# Side-chain requirements of an antibody at a helical site on an LXG domain-containing protein

A helical surface that mixes oily and acidic side chains poses a double problem: a binder must cover the nonpolar groups without stranding the carboxylates away from water or a polar partner. The site studied here, on an LXG domain-containing protein from Oceanobacillus, was of this kind, with leucine, methionine and aromatic residues lying beside glutamate and aspartate.

Target sequence: MPLSDNYKATDLALVMQEYERLFSATEKVFQMADTAQFELQGNAILEINGALENLSILNRKKKDADAVKPINEDIRRHMF

Starting antibody Fv: VH: QVQLVQSGAEVKKPGSSVKVSCKASGGTYISLDSSWVRQAPGQGLEWMGGINPMLDTTNYAQKFQGRVTITADESTSTAYMELSSLRSEDTAVYYCARRFFDLVRYRFRDIWGQGTMVTVSS VL: DIQMTQSPSTLSASVGDRVTITCRASQSVNNRLAWYQQKPGKAPKLLIYKASTLQSGVPSRFSGSGSGTEFTLTISSLQPDDFATYYCQQSYIYPWTFGGGTKVEIK

A model of the two together, with the target as the first chain:
Amino acid sequence: MPLSDNYKATDLALVMQEYERLFSATEKVFQMADTAQFELQGNAILEINGALENLSILNRKKKDADAVKPINEDIRRHMF
Amino acid sequence: QVQLVQSGAEVKKPGSSVKVSCKASGGTYISLDSSWVRQAPGQGLEWMGGINPMLDTTNYAQKFQGRVTITADESTSTAYMELSSLRSEDTAVYYCARRFFDLVRYRFRDIWGQGTMVTVSS
Amino acid sequence: DIQMTQSPSTLSASVGDRVTITCRASQSVNNRLAWYQQKPGKAPKLLIYKASTLQSGVPSRFSGSGSGTEFTLTISSLQPDDFATYYCQQSYIYPWTFGGGTKVEIK
Repeated sequence: MPLSDNYKATDLALVMQEYERLFSATEKVFQMADTAQFELQGNAILEINGALENLSILNRKKKDADAVKPINEDIRRHMF
Repeated sequence: QVQLVQSGAEVKKPGSSVKVSCKASGGTYISLDSSWVRQAPGQGLEWMGGINPMLDTTNYAQKFQGRVTITADESTSTAYMELSSLRSEDTAVYYCARRFFDLVRYRFRDIWGQGTMVTVSS
Repeated sequence: DIQMTQSPSTLSASVGDRVTITCRASQSVNNRLAWYQQKPGKAPKLLIYKASTLQSGVPSRFSGSGSGTEFTLTISSLQPDDFATYYCQQSYIYPWTFGGGTKVEIK
């Protein structure tokens, strides 16, 4: 599904920043497992939680914007 | 484990066009972004443009705007760069550079193709 | 467009030397700065991304630092395999741009 289904088009650069945080944290978590070095596990978990919280806020902005759009705008969107 | 293989070298006349392909094979991954970078003989690296598939956006360096078209075919894992109105100063090695998130080892991968020599001569 | 300025353009060094290469951006690129190594006839190889993160498989003698507009690549003890040309690249604002390169030569 395109990111614009869940996020405002004007926010997509911010959304990509949060996706990058998720990828980076995932990489770190698996590196910790691969090397048996766990001292920074809490930091990785905080990064995942922070990224998901920010994405939730950005998704809320999209839902709020969609709630005020007229039905004619939805018809135009589907014609593409 | 992902490898990028580019199409072969080309010799072109001024005013013509060239289309270079870049096929990804091997591995299981998420495609993040791809770029086309050229290098004239004895010169530095020059970013031409790229695609971000997650944003569904394409961006070009202003120098190439209007002459370059960068596309991707996800069904074949192949990216393309087409440069039109070729001039002798377009003689260069053209690289595709693609970034992936590897789903086997959960790592970022930055992979470059072998390069494609394009020679523009009268 | 963000201009990336590398210095020096060429440096001569001996095996075992500490080598420092600098890269300056004409405006802030936050930490969206990469360092590449290129040997003649070969594609560039990523060494460092996000200014200071070492790519998997790159020797620990390579390190990067900086943020905003000023960045450094350091090779703590130069090895024979490290004689190459090094490029910085910003990926903060399109169009992405490379520095002019730094050639590291045998003294």

All structures and binding effects described here were predicted by computation, and none was measured. Antibody residues carry the prefix H: (heavy chain) or L: (light chain) and are numbered sequentially along each chain; target residues have no prefix. Each variant was built on and compared with the reference, the best design up to that point.

## 1. H:F101→L

With H:F101→L in CDR-H3, predicted affinity decreased sharply, and the starting design remained the reference. The phenylalanine had rested against target F23 and T26, whereas the leucine variant could not be placed reliably on the target. Since leucine is also nonpolar, the position probably needed the breadth or flatness of a ring.

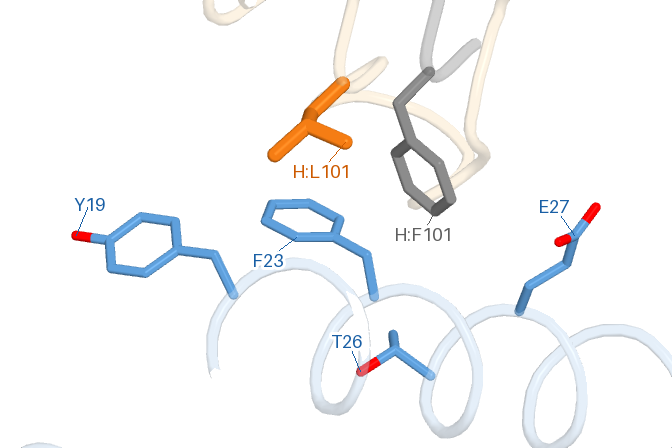
H:F101→L near target Y19, F23, T26 and E27, with the old side chain in gray, the new one in orange and target residues in blue. The close-ups each come from a single predicted structure, whose polar contacts are dashed; only those that persist from model to model count as bonds in the text.

## 2. H:I30→T

The CDR-H1 substitution H:I30→T ranked lower and was not kept. Isoleucine had lain against target F23, which threonine only grazed. Both residues branch at the β-carbon, so the loss plausibly came from threonine's shorter reach and polar hydroxyl. A new contact between H:M54 and target L3 did not compensate.

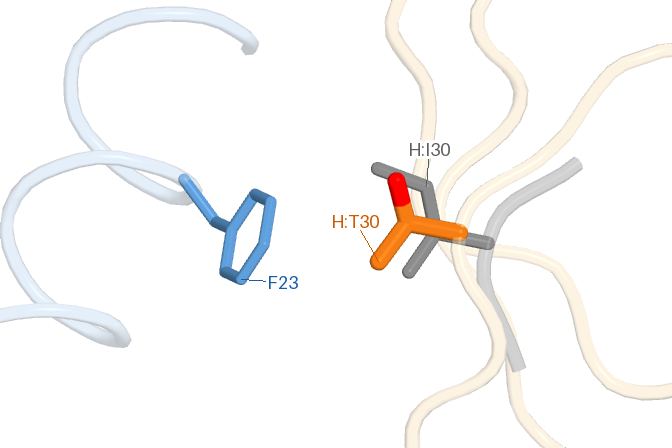
H:I30→T beside target F23.

## 3. H:L32→V

The variant carrying H:L32→V, also in CDR-H1, was predicted to bind far worse and was discarded. Leucine had been another partner of target F23, and with valine no dependable binding geometry emerged. Valine is shorter and branches nearer the backbone, so it may have failed to reach the ring.

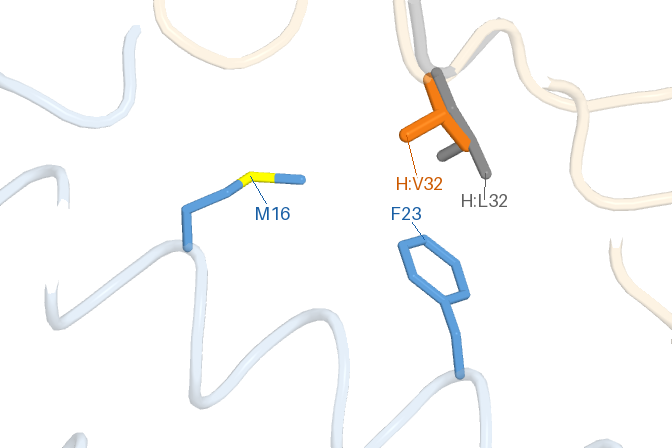
H:L32→V with target M16 and F23.

## 4. H:F101→V

H:F101→V made the modelled interaction much weaker, leaving the reference unchanged. The complex was too uncertain to show what replaced the ring's contacts with target F23 and T26. Together with the leucine result, this suggested that smaller aliphatic groups could not fill the ring's place.

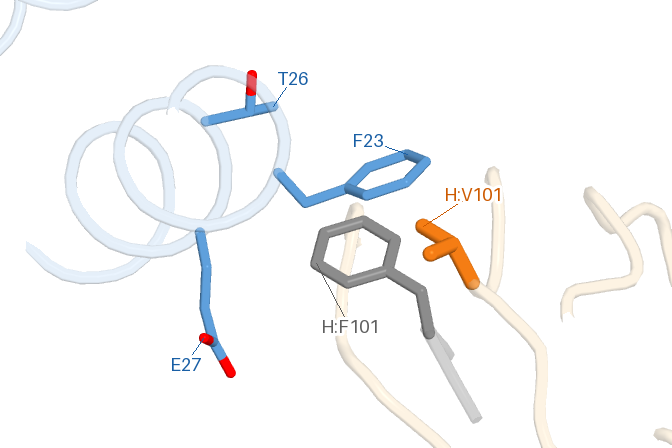
H:F101→V near target F23, T26 and E27.

## 5. H:L55→Q, H:R107→Y and L:R32→S

The combination of H:L55→Q, H:R107→Y and L:R32→S was far inferior by the score and was dropped. In the reference, H:L55 of CDR-H2 touched target L12 and M16, H:R107 of CDR-H3 touched Q31 and formed a salt bridge with D34, and L:R32 of CDR-L1 paired with E20. The variant had no reliable placement. Adding an amide at a nonpolar patch and removing positive charges from an acidic site could each have been costly, but their effects were inseparable.

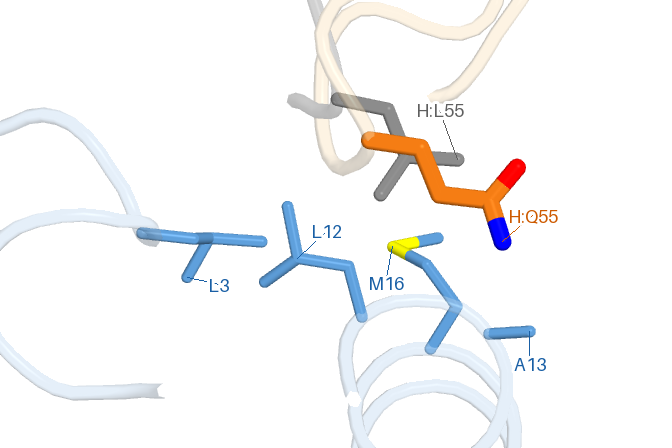
H:L55→Q among target L3, L12, A13 and M16.

## 6. H:Y106→R

After H:Y106→R in CDR-H3, the design ranked far lower and was set aside. Tyrosine had covered target T26 and F30; arginine gave no trustworthy complex. Although the site was acidic overall, a flexible, charged side chain was presumably a poor match for this largely nonpolar part of it.

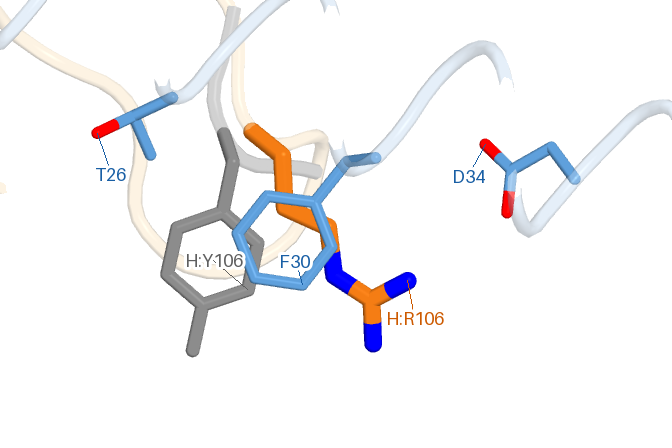
H:Y106→R with target T26, F30 and D34.

## 7. H:Y106→F

Predicted affinity increased with H:Y106→F, and this variant became the reference. Phenylalanine met target T26 and F30 just as tyrosine had, so the contacts alone did not explain the gain. One reading, consistent with the arginine result, was that the ring supplied the useful packing while the hydroxyl cost more to strip of water than it returned.

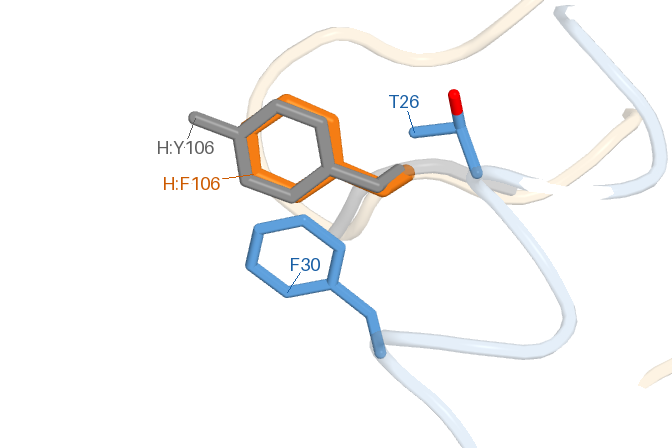
H:Y106→F beside target T26 and F30.

## 8. H:L55→I

The H:L55→I variant was superior by the score and replaced the reference, retaining H:F106. Both isomers contacted target L12 and M16, so no new partner accounted for the difference. Moving the branch to the β-carbon may have improved the fit or restrained CDR-H2 while preserving its nonpolar character.

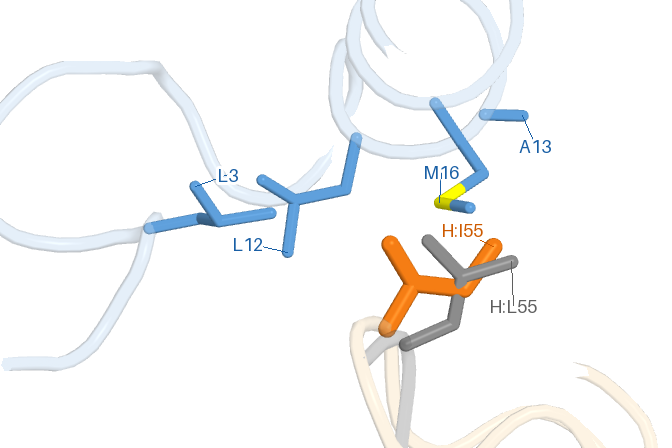
H:L55→I among target L3, L12, A13 and M16.

## 9. H:F101→Y, H:F106→E and H:R107→Y

When H:F101→Y, H:F106→E and H:R107→Y were combined, the modelled interaction became far weaker, and none was retained. Previously, H:F101 had touched target F23 and T26, H:F106 had touched T26 and F30, and H:R107 had paired with D34. The variant's position on the target was unresolved. A carboxylate facing F30 and the loss of a cation near D34 were both plausible liabilities, though no substitution was isolated.

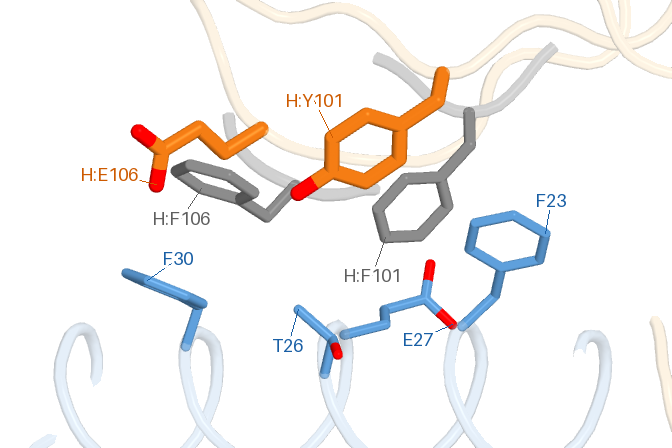
H:F106→E and H:F101→Y laid onto the earlier design's pose, with target F23, T26, E27 and F30.

## 10. H:L32→F, H:R99→K and H:F101→Y

A variant with H:L32→F, H:R99→K and H:F101→Y was predicted to bind worse and was not adopted. H:F32 contacted target M16, whereas leucine had contacted F23, and H:K99 lost the salt bridge that arginine made with E20 in the reference. H:Y101 stayed against F23 and formed hydrogen bonds to T26 and to the backbone of F23 and E27. Elsewhere, H:F106 lost T26, and H:D33 no longer lay close to the like-charged E20. New hydrogen bonds thus did not guarantee a gain, although the cause of the decline remained ambiguous.

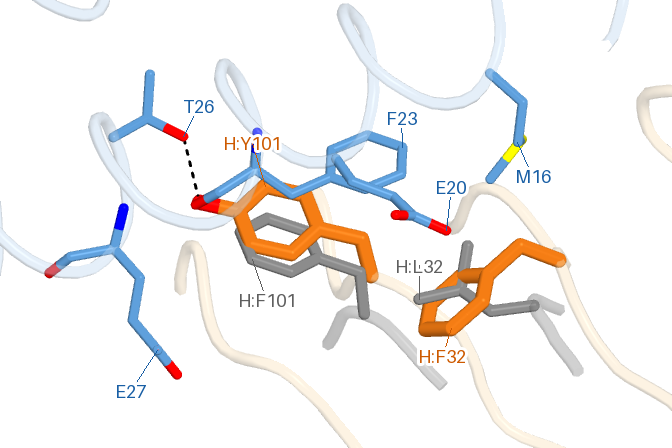
H:F101→Y and H:L32→F with target M16, E20, F23, T26 and E27.

## 11. H:F108→L

H:F108→L in CDR-H3 ranked lower, so phenylalanine stayed. Leucine preserved the backbone hydrogen bond to target E27 but gave up the ring's packing against F23, S24 and E27. H:F106 also lost contact with T26, which suggested that the ring both covered the helix and helped position the neighboring part of the loop.

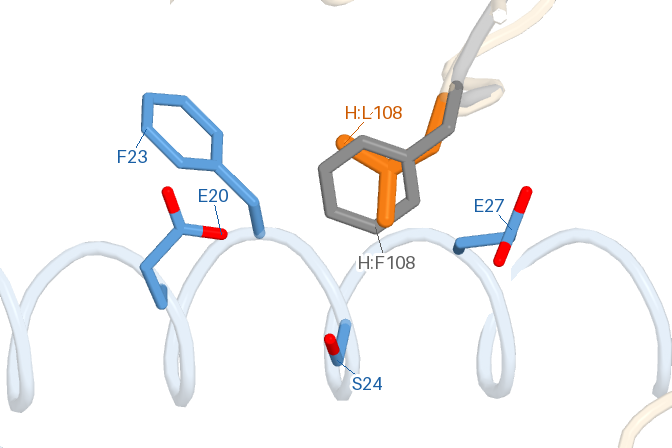
H:F108→L near target E20, F23, S24 and E27.

## 12. H:F101→W, L:Y49→F and L:K50→N

Predicted affinity decreased with H:F101→W, L:Y49→F and L:K50→N together, and the reference stood. Tryptophan kept target F23 and T26 and also reached E27. However, the hydrogen bonds from framework L:Y49 to E27 and from L:K50 of CDR-L2 to S24 gave way to glancing contacts. H:I30 also lost F23, H:F106 lost T26, and H:R107 lost its salt bridge with D34. The bulkier ring may have displaced its neighbors, but the light-chain changes could equally have been responsible.

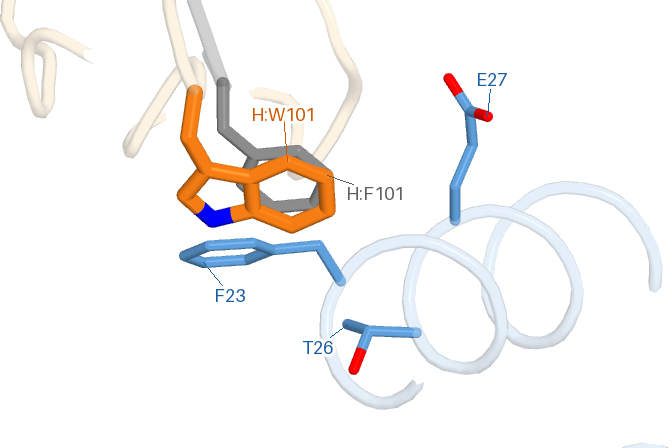
H:F101→W with target F23, T26 and E27.

## 13. H:M54→G

The CDR-H2 substitution H:M54→G was greatly inferior by the score and was rejected. Methionine had spanned target L3, M16 and Y19, and without it no convincing complex was obtained. Glycine probably left this hydrophobic patch uncovered and may also have loosened the loop.

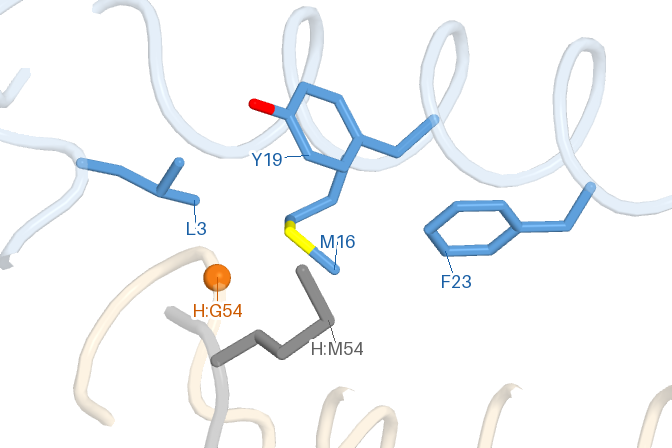
H:M54→G among target L3, M16, Y19 and F23.

## 14. H:R107→S

The modelled interaction got weaker with H:R107→S, which was not carried forward. Arginine's salt bridge with target D34 was exchanged for a simple contact between serine and E27. A short, neutral side chain apparently could not replace a long cation in this acidic region.

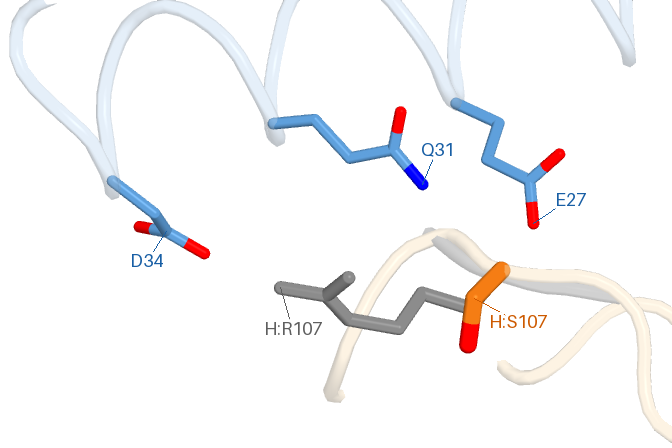
H:R107→S near target E27, Q31 and D34.

## 15. H:N52→L, H:F100→L and H:D110→H

With H:N52→L, H:F100→L and H:D110→H, the antibody was predicted to bind better, and all three entered the reference. H:N52 in CDR-H2 had only brushed target M16, while the two CDR-H3 residues had made no persistent target contact; nor did any of the replacements. Elsewhere, H:R105 regained the salt bridge with D34 seen in the starting design, and the close approach of H:D33 to E20 disappeared. The benefit therefore seemed indirect, perhaps arising from loop shape or reduced negative charge, and could not be assigned to one substitution.

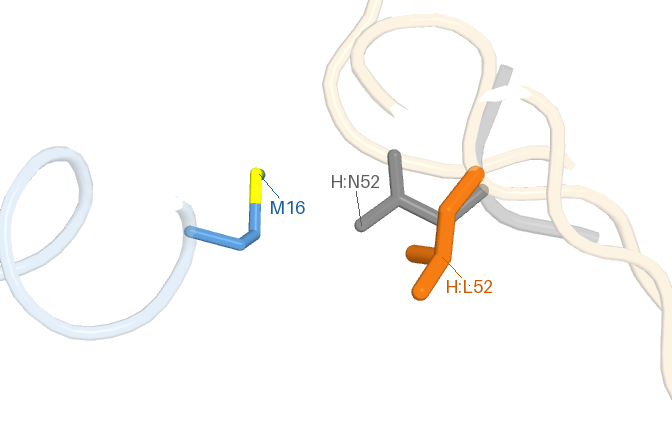
H:N52→L beside target M16.

## 16. H:I30→L, H:F106→Y and H:R107→T

The variant combining H:I30→L, H:F106→Y and H:R107→T ranked lower and was not kept. H:L30 maintained the contact with target F23, and H:Y106 those with T26 and F30. H:T107 lay against E27 and hydrogen-bonded to it, whereas arginine in this reference only skimmed E27 and D34. These contacts did not explain the decline, although reversing variant 7 and removing the charge, as in variant 14, were both plausible contributors.

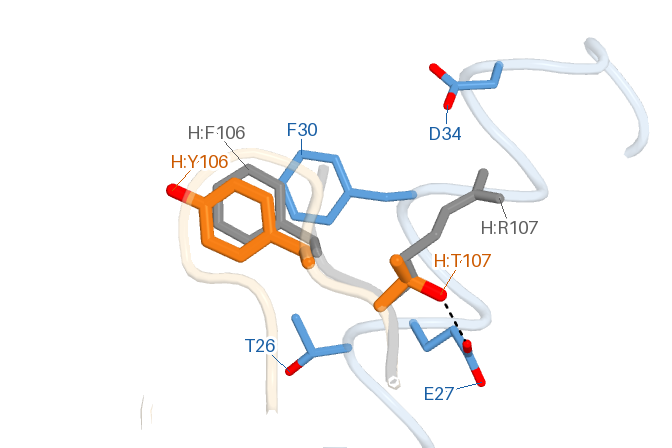
H:F106→Y and H:R107→T with target T26, E27, F30 and D34.

## The resulting design and the preferences of the site

Variant 15 was the best design overall and ranked far higher than the starting antibody. It carried H:N52→L, H:L55→I, H:F100→L, H:Y106→F and H:D110→H, and its interface was modelled with confidence.

Final sequence: VH: QVQLVQSGAEVKKPGSSVKVSCKASGGTYISLDSSWVRQAPGQGLEWMGGILPMIDTTNYAQKFQGRVTITADESTSTAYMELSSLRSEDTAVYYCARRLFDLVRFRFRHIWGQGTMVTVSS VL: DIQMTQSPSTLSASVGDRVTITCRASQSVNNRLAWYQQKPGKAPKLLIYKASTLQSGVPSRFSGSGSGTEFTLTISSLQPDDFATYYCQQSYIYPWTFGGGTKVEIK

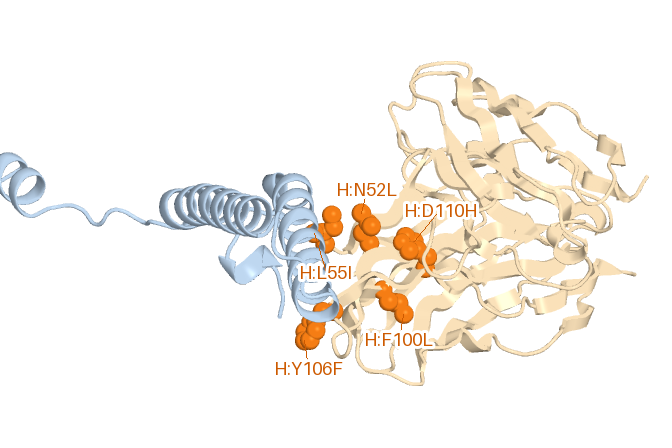
The whole final complex, with the target in pale blue, the antibody in pale orange and side chains that differ from the start as orange spheres.

The predictions favored a nonpolar heavy-chain surface centered on target F23, which was surrounded by H:I30, H:L32, H:M54, H:F101 and H:F108. Rings were preferred to smaller aliphatic groups at H:F101 and H:F108, and isoleucine and leucine to shorter residues at H:I30 and H:L32. On one side, the long H:M54 and the β-branched H:I55 together covered target L12, M16 and Y19. On the other, T26 and F30 were best matched by the plain phenyl ring of H:F106.

Around this core, the predictions favored positive charge. H:R99 paired with target E20 and H:R105 with D34, while H:R107 was preferred to serine even though its own salt bridge did not persist in the final model. The changes to avoid were shrinking the side chains around F23, placing polar or charged groups against F30, and removing arginines near the target's carboxylates.